Q: Which surface of the target does the binder cover?

A: The target is a DNA topoisomerase (ATP-hydrolyzing) from Modestobacter sp. Leaf380, possibly just one domain. The binder, a nanobody, covers helices and neighbouring loops that mix charged and hydrophobic side chains.

Q: I have this target sequence: MVFPETEDDRSSTRRRVRQSAPSTMISPMTTPAKTRRRLEQRVYFLSALAQAGDHRAAVLGIVERSADRAAAVTGLRAQFGWEDLQARAVLSQQLEAWAQDRRADVATDLADARAALADLG

And this starting nanobody: QVQLQESGGGLVQSGGSLRLSCAASRNVNSFAEIGWYRQAPGNQRELVASIISGVQLNYVDSVKGRFTISRDIAENTVYLQMNSLNPEDTAVYYCKGELLISKTLVDYWGKGTQVTVSS

The two are predicted to dock like this:
């Protein structure tokens, strides 16, 4: 699955938000469809980051044996079934992202995003 | 209470550089989106650059190659490095964070910081 959040998700980039004055806690311009897309995008990336954090030795092994970034992307996709953007997101993390508190944050954020998606129906 | 505070704006000559900072009151990677919007007088507020879920960088076409968004996780701060500035970049720059709270996406905005580029 590819999330075109930069170009194709016009709801999240500059359109509706530009017309909202500085707002407090809840944007009156957010639609259920836009909310669903944003939450799906969040689950998409966080699920890969959580899985990487749970399989650190395997991720490290693939990267260590890879000649370059492209080979690492290919290896990670083969091992975990990730899409290109997910593998690239994992490779772009700083090493500190694997500390216990950071992994717990990812797990919590993922669970929250999944619960919010389920609530939308 | 979530707070976003911008700093680093000012007056700069065309061709110059500025770095904006947005200090967040929580982990910047926990935002579904955090980044920069700007509004010039008489115009609608527009996206400049943002970070989606801590990993995906997003830029409007007019700033690609000139602006770089980044963050310092330890300091809970998002940066916008603005190079090769021109007068058309003159605007108030706002930090925006979109956060999931109690199953609802909530937008938080800073007060804004003025960037003025003189020719």
């Amino acid at each position: 699955m590819v999330f075109p959040e930069t170009e194709d998700d016009r709801s999240s980039t500059r359109r509706r938000v530009r017309q909202s004055a500085p707002s407090t806690m809840i944007s009156p311009m957010t639609t259920p469809a836009k909310t669903r897309r944003r939450l799906e995008q969040r689950v998409y990336f966080l699920s890969a980051l959580a899985q990487a954090g749970d399989h650190r030795a395997a991720v490290l092994g693939i990267v260590e044996r890879s000649a370059d970034r492209a080979a690492a992307v290919t290896g990670l996709r083969a091992q975990f079934g990730w899409e290109d953007l997910q593998a690239r997101a994992v490779l772009s993390q700083q090493l500190e992202a694997w500390a216990q508190d950071r992994r717990a944050d990812v797990a919590t954020d993922l669970a929250d995003a999944r619960a919010a998606l389920a609530d939308l129906g | 209470q979530v707070q976003l505070q911008e700093s680093g704006g000012g007056l700069v000559q065309s061709g110059g550089s500025l770095r904006l900072s947005c200090a967040a009151s929580r982990n910047v990677n926990s935002f579904a989106e955090i980044g920069w919007y700007r509004q010039a007088p008489g115009n609608q507020r527009e996206l400049v650059a943002s970070i989606i879920s801590g990993v995906q960088l997003n830029y409007v076409d007019s700033v690609k190659g000139r602006f770089t968004i980044s963050r310092d996780i330890a300091e809970n701060t998002v940066y916008l490095q603005m190079n090769s500035l021109n007068p058309e970049d003159t605007a108030v720059y706002y930090c925006k964070g979109e956060l999931l709270i109690s199953k609802t996406l909530v937008d938080y905005w800073g007060k804004g910081t003025q960037v003025t580029v003189s020719s």

How are replacements judged?

A: Each candidate is compared with the parent sequence, the best design so far. Structures and outcomes alike are computed, not measured. Numbering runs sequentially along each chain, without an antibody scheme.

Q: In the binder's CDR2, Q56 rests against target F45. Does the binder attach better after Q56Y?

A: No, it is predicted to attach about as before. Tyrosine keeps F45 and reaches target P4, to no evident benefit, so Q56 stays.

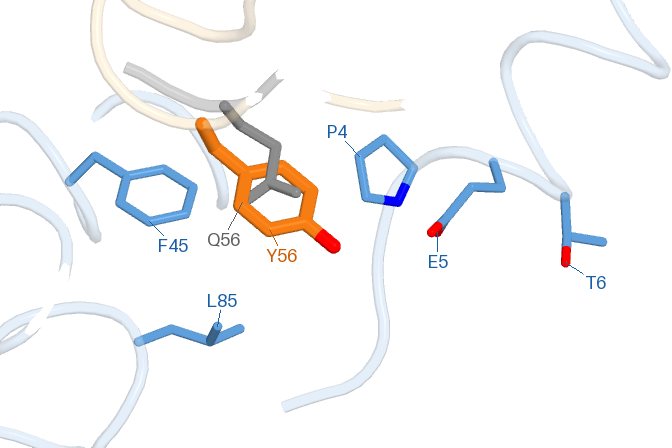
Q56Y, with the old side chain gray, the new one orange, and target P4, E5, T6, F45 and L85 blue. Here and below, any dashes link polar atoms that lie close in one sampled model; the text goes by what most predictions agree on, which may be fewer bonds.

Q: A32, in CDR1, only grazes target R42. Does A32V improve on the parent sequence?

A: Yes, predicted binding improves greatly, and V32 is carried forward. Valine packs against R42, probably filling space that alanine leaves empty. The binder also shifts, and its E33 gains a salt bridge to target R10.

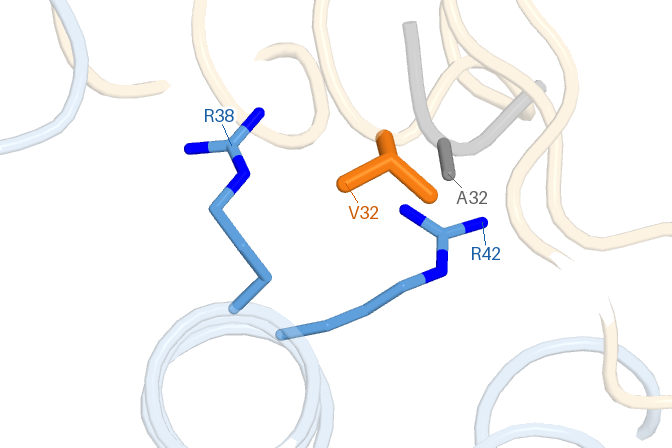
A32V beside target R38 and R42.

Q: In CDR3, K103 lies along target A115 and A116 and forms a salt bridge with D119. Should K103V be avoided?

A: Yes, modelled binding drops. Valine still touches A116 and D119 but cannot pair with the acid, so lysine's charge and reach likely matter.

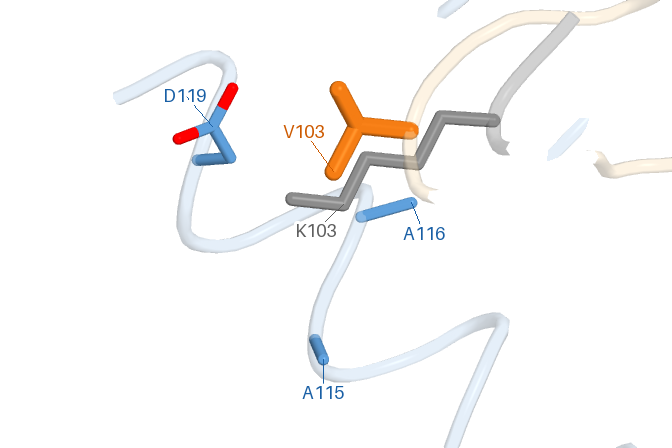
K103V with target A115, A116 and D119.

Q: Binder F31 has a backbone hydrogen bond with target R42. Which way does affinity move with F31I?

A: Downward, in the prediction. Isoleucine hardly meets R42, and the bond is lost. A branched side chain may alter how the backbone sits.

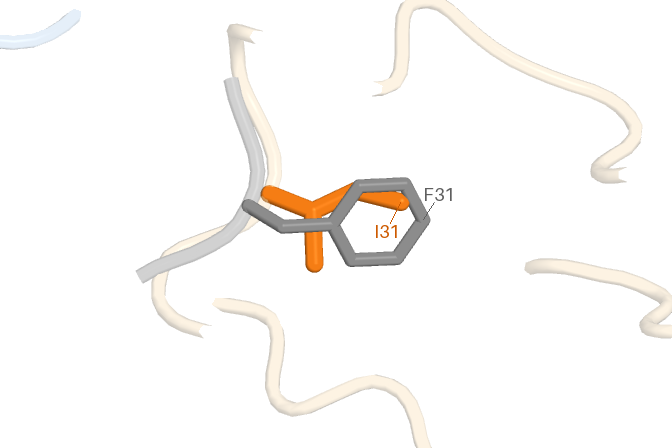
F31I, with no target residue close enough to draw.

Q: I52, in CDR2, leans on target Q41 and F45. Does the binder attach better after I52T?

A: No, it is expected to attach less well. The smaller, more polar threonine loses F45 and only brushes Q41, suggesting that this spot needs hydrophobic bulk.

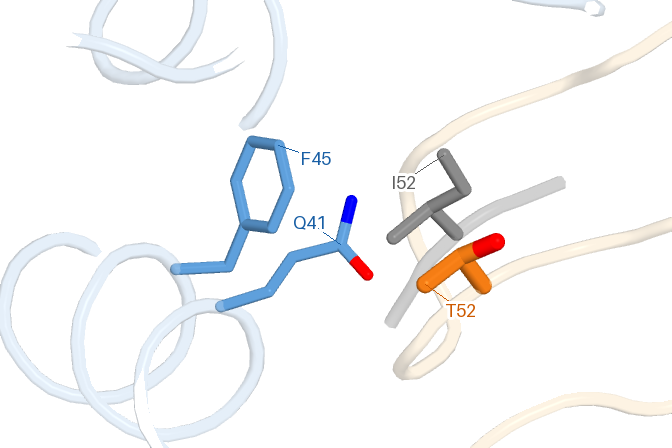
I52T near target Q41 and F45.

Q: I101, in CDR3, has no lasting contact with the target. Does the I101E candidate improve binding?

A: No, predicted binding is on a par, and I101 stays. Glutamate finds no steady partner either, which probably explains the tolerance.

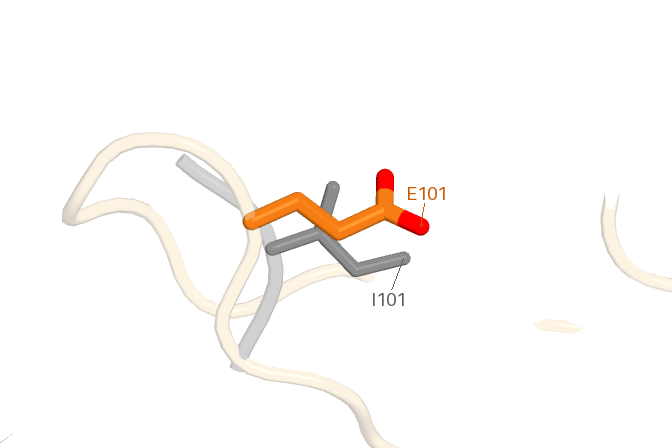
I101E, with no target residue near enough to show.

Q: E98, also in CDR3, forms salt bridges with target R10 and R38. Should E98F be avoided?

A: Yes, computed binding drops sharply. The ring lies against R38, but both bridges vanish, as does the one from binder E33 to target R10. Packing apparently cannot replace charge pairing here.

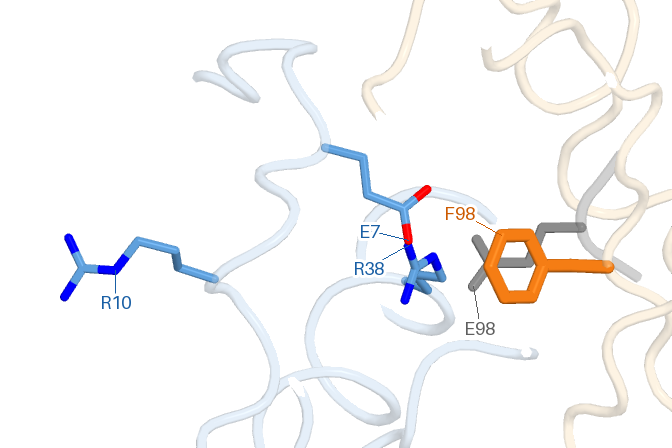
E98F among target E7, R10 and R38.

Q: V55, in CDR2, touches target F45, L49 and A89, with a backbone hydrogen bond to S92. Where does V55A take affinity?

A: Upward, by the prediction, so A55 joins V32 in the parent sequence. Alanine keeps only F45, but binder framework residue I73 gains backbone hydrogen bonds with target Q94 and R102 and contact with A97. The smaller side chain may let the framework settle closer.

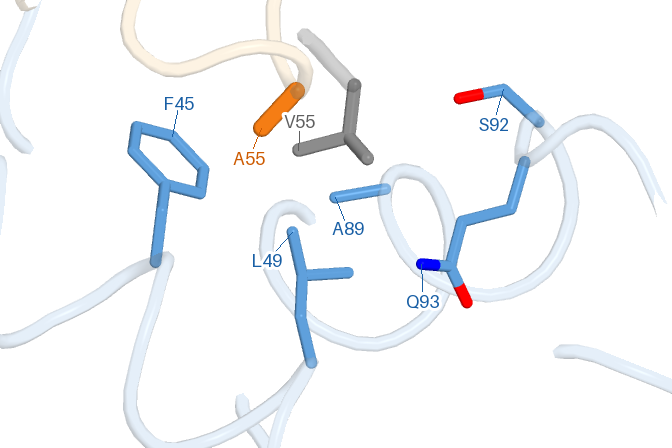
V55A with target F45, L49, A89 and S92.

Q: Binder S30 hydrogen-bonds to target D109 and has a backbone bond with R42. Does S30T make the binder attach better?

A: No, modelled attachment is about as before, so S30 remains. Threonine keeps the R42 bond and trades the other for packing against target D105 and D109, perhaps an even exchange.

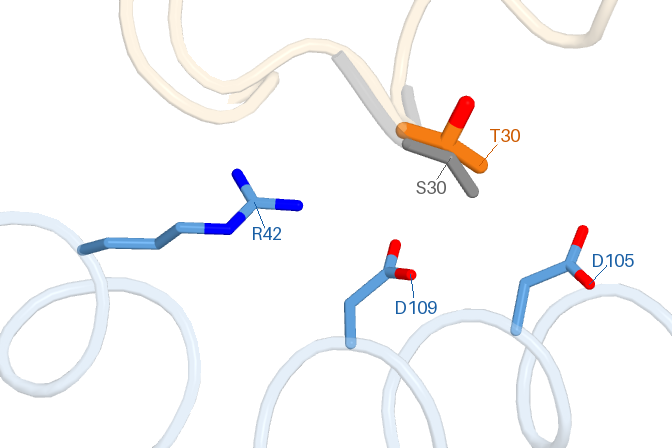
S30T beside target R42, D105 and D109.

Q: L100, in CDR3, nestles among target L39, D112, A113 and A116. Is binding improved with L100W?

A: No, predicted binding declines steeply. Tryptophan touches target T35, L39 and A116, while binder K103 loses its packing on target A115, A116 and D119. The ring is probably too large and displaces the loop.

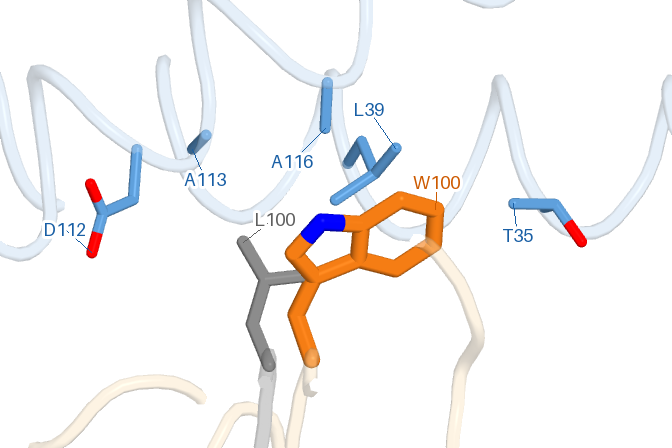
L100W among target T35, L39, D112, A113 and A116.

Q: Binder Q56 still touches target F45. With V32 and A55 in place, should Q56Y be avoided?

A: Not necessarily; it is predicted to be neutral, and is not kept. Tyrosine adds target P4 and L85, but binder I73 loses several contacts, possibly cancelling the gain.

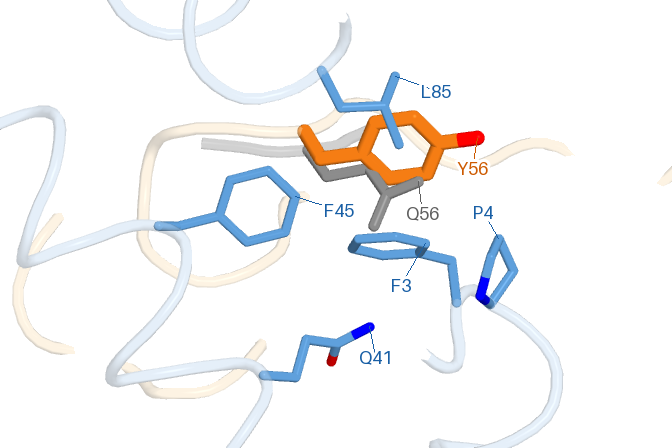
Q56Y with target F3, P4, Q41, F45 and L85.

Q: N58, in CDR2, skims target E5 and T6. Which direction does affinity move with N58L?

A: Nowhere; computed affinity stays put, and N58 remains. Leucine rests against E5, but an acidic neighbour likely offers a hydrophobic side chain little.

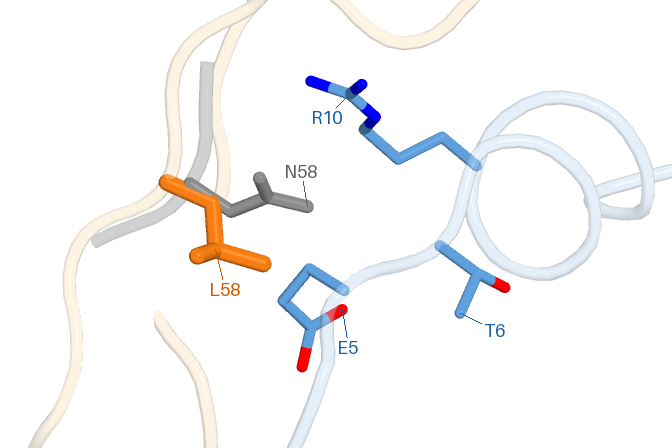
N58L near target E5, T6 and R10.

Q: Back at binder F31, with its backbone bond to target R42, does F31R give better attachment?

A: No, predicted attachment is far weaker. Arginine meets target D105 and forms a salt bridge with D109, but the R42 bond goes, as do the hydrogen bonds of binder N27 and S30. Together with F31I, this suggests that phenylalanine holds CDR1 in position.

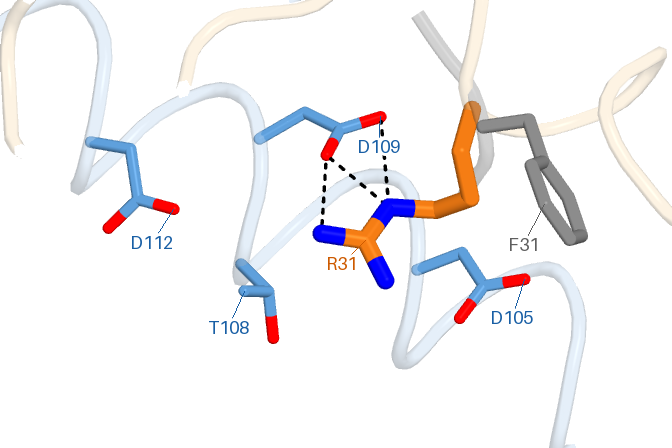
F31R with target D105, T108, D109 and D112.

Q: D107, in CDR3, has no steady target partner. Does D107W improve on the parent sequence?

A: No, modelled binding is comparable, and D107 stays. Tryptophan touches target P28 and makes a backbone-to-backbone hydrogen bond with I26. These contacts do not explain the lack of gain.

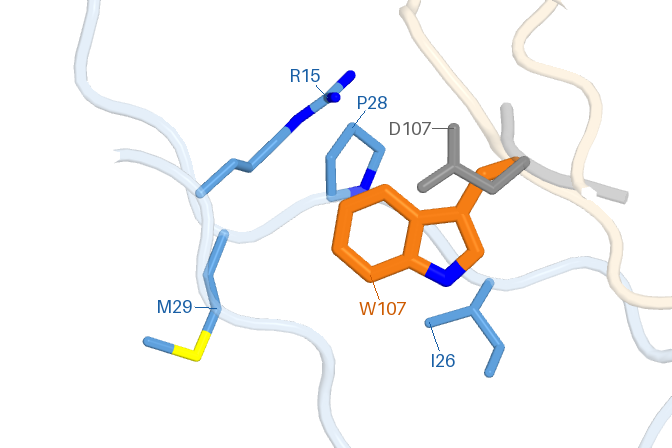
D107W near target R15, I26, P28 and M29.

Q: Binder I52 now contacts only target Q41. Should I52F be avoided?

A: No, it boosts predicted binding, and F52 enters the parent sequence. The ring spans target Q41, R42 and F45, and binder Q56 gains a hydrogen bond to Q41. Hydrophobic bulk seems to pay here, consistent with the loss from threonine.

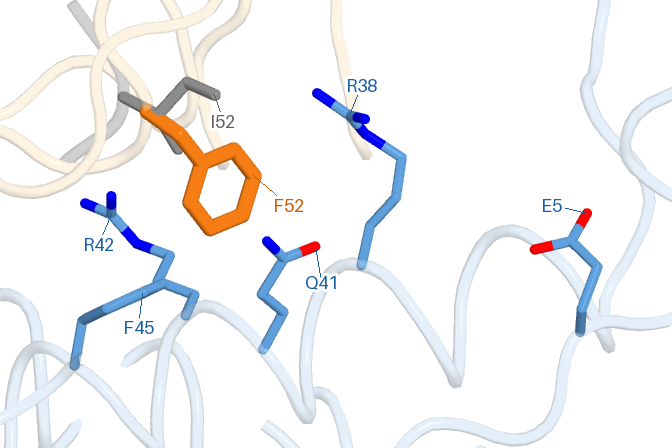
I52F with target R38, Q41, R42 and F45.

Q: Next door, binder S53 hydrogen-bonds to target R42. How does affinity move with S53I?

A: Far downward, in the prediction. Isoleucine contacts target R42, F45 and L46, but serine's bond disappears, as does that between binder Q56 and target Q41. A small hydroxyl-bearing side chain probably suits this arginine better.

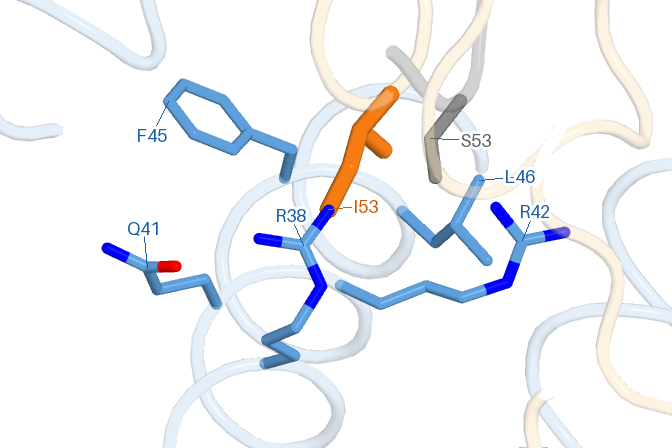
S53I beside target Q41, R42, F45 and L46.

Q: L105, in CDR3, sits against target T35 and R38. Does the binder attach better after L105E?

A: No, it is expected to attach much as before, so L105 stays. Glutamate forms a salt bridge with R38, which may just offset the lost packing.

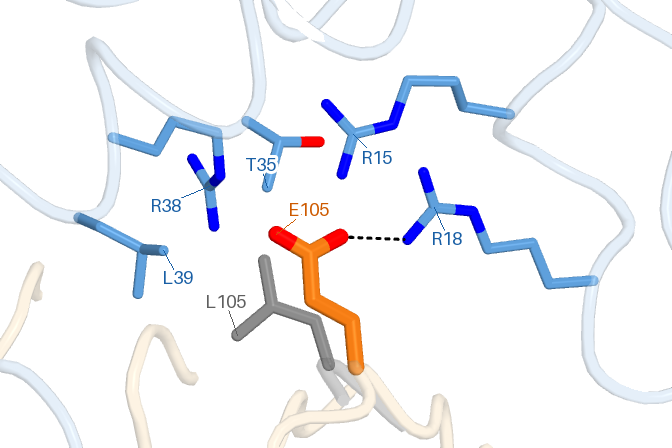
L105E with target T35, R38 and L39.

Q: Which candidate is best overall?

A: The one carrying A32V, I52F and V55A. It is predicted to bind far better than the start, with a confidently modelled interface.

Its sequence is: QVQLQESGGGLVQSGGSLRLSCAASRNVNSFVEIGWYRQAPGNQRELVASIFSGAQLNYVDSVKGRFTISRDIAENTVYLQMNSLNPEDTAVYYCKGELLISKTLVDYWGKGTQVTVSS

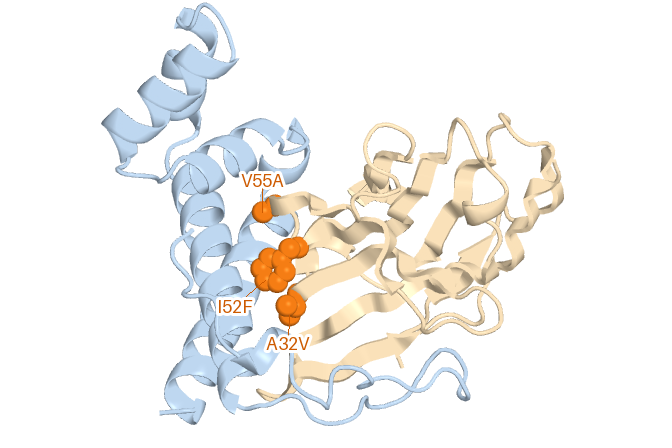
The final complex, with the target pale blue, the binder pale orange and the changed side chains as orange spheres.

Q: What does this target want from a binder?

A: The predictions favor a close fit around target R42 and F45: valine at binder position 32, an aromatic ring at 52, and hydrogen bonds from S53 and CDR1, with F31 retained. Alanine is preferred to valine at 55, possibly because it lets the framework engage. In CDR3, they favor acidic E98 facing target R38, basic K103 facing target D119, and leucine at 100.

The replacements tried at binder positions 30, 56, 58, 101, 105 and 107 make little predicted difference, even where they add contacts. The predictions argue against removing the charges at 98 and 103, replacing F31, putting a small polar residue at 52, or forcing hydrophobic bulk into 53 or a larger residue into 100.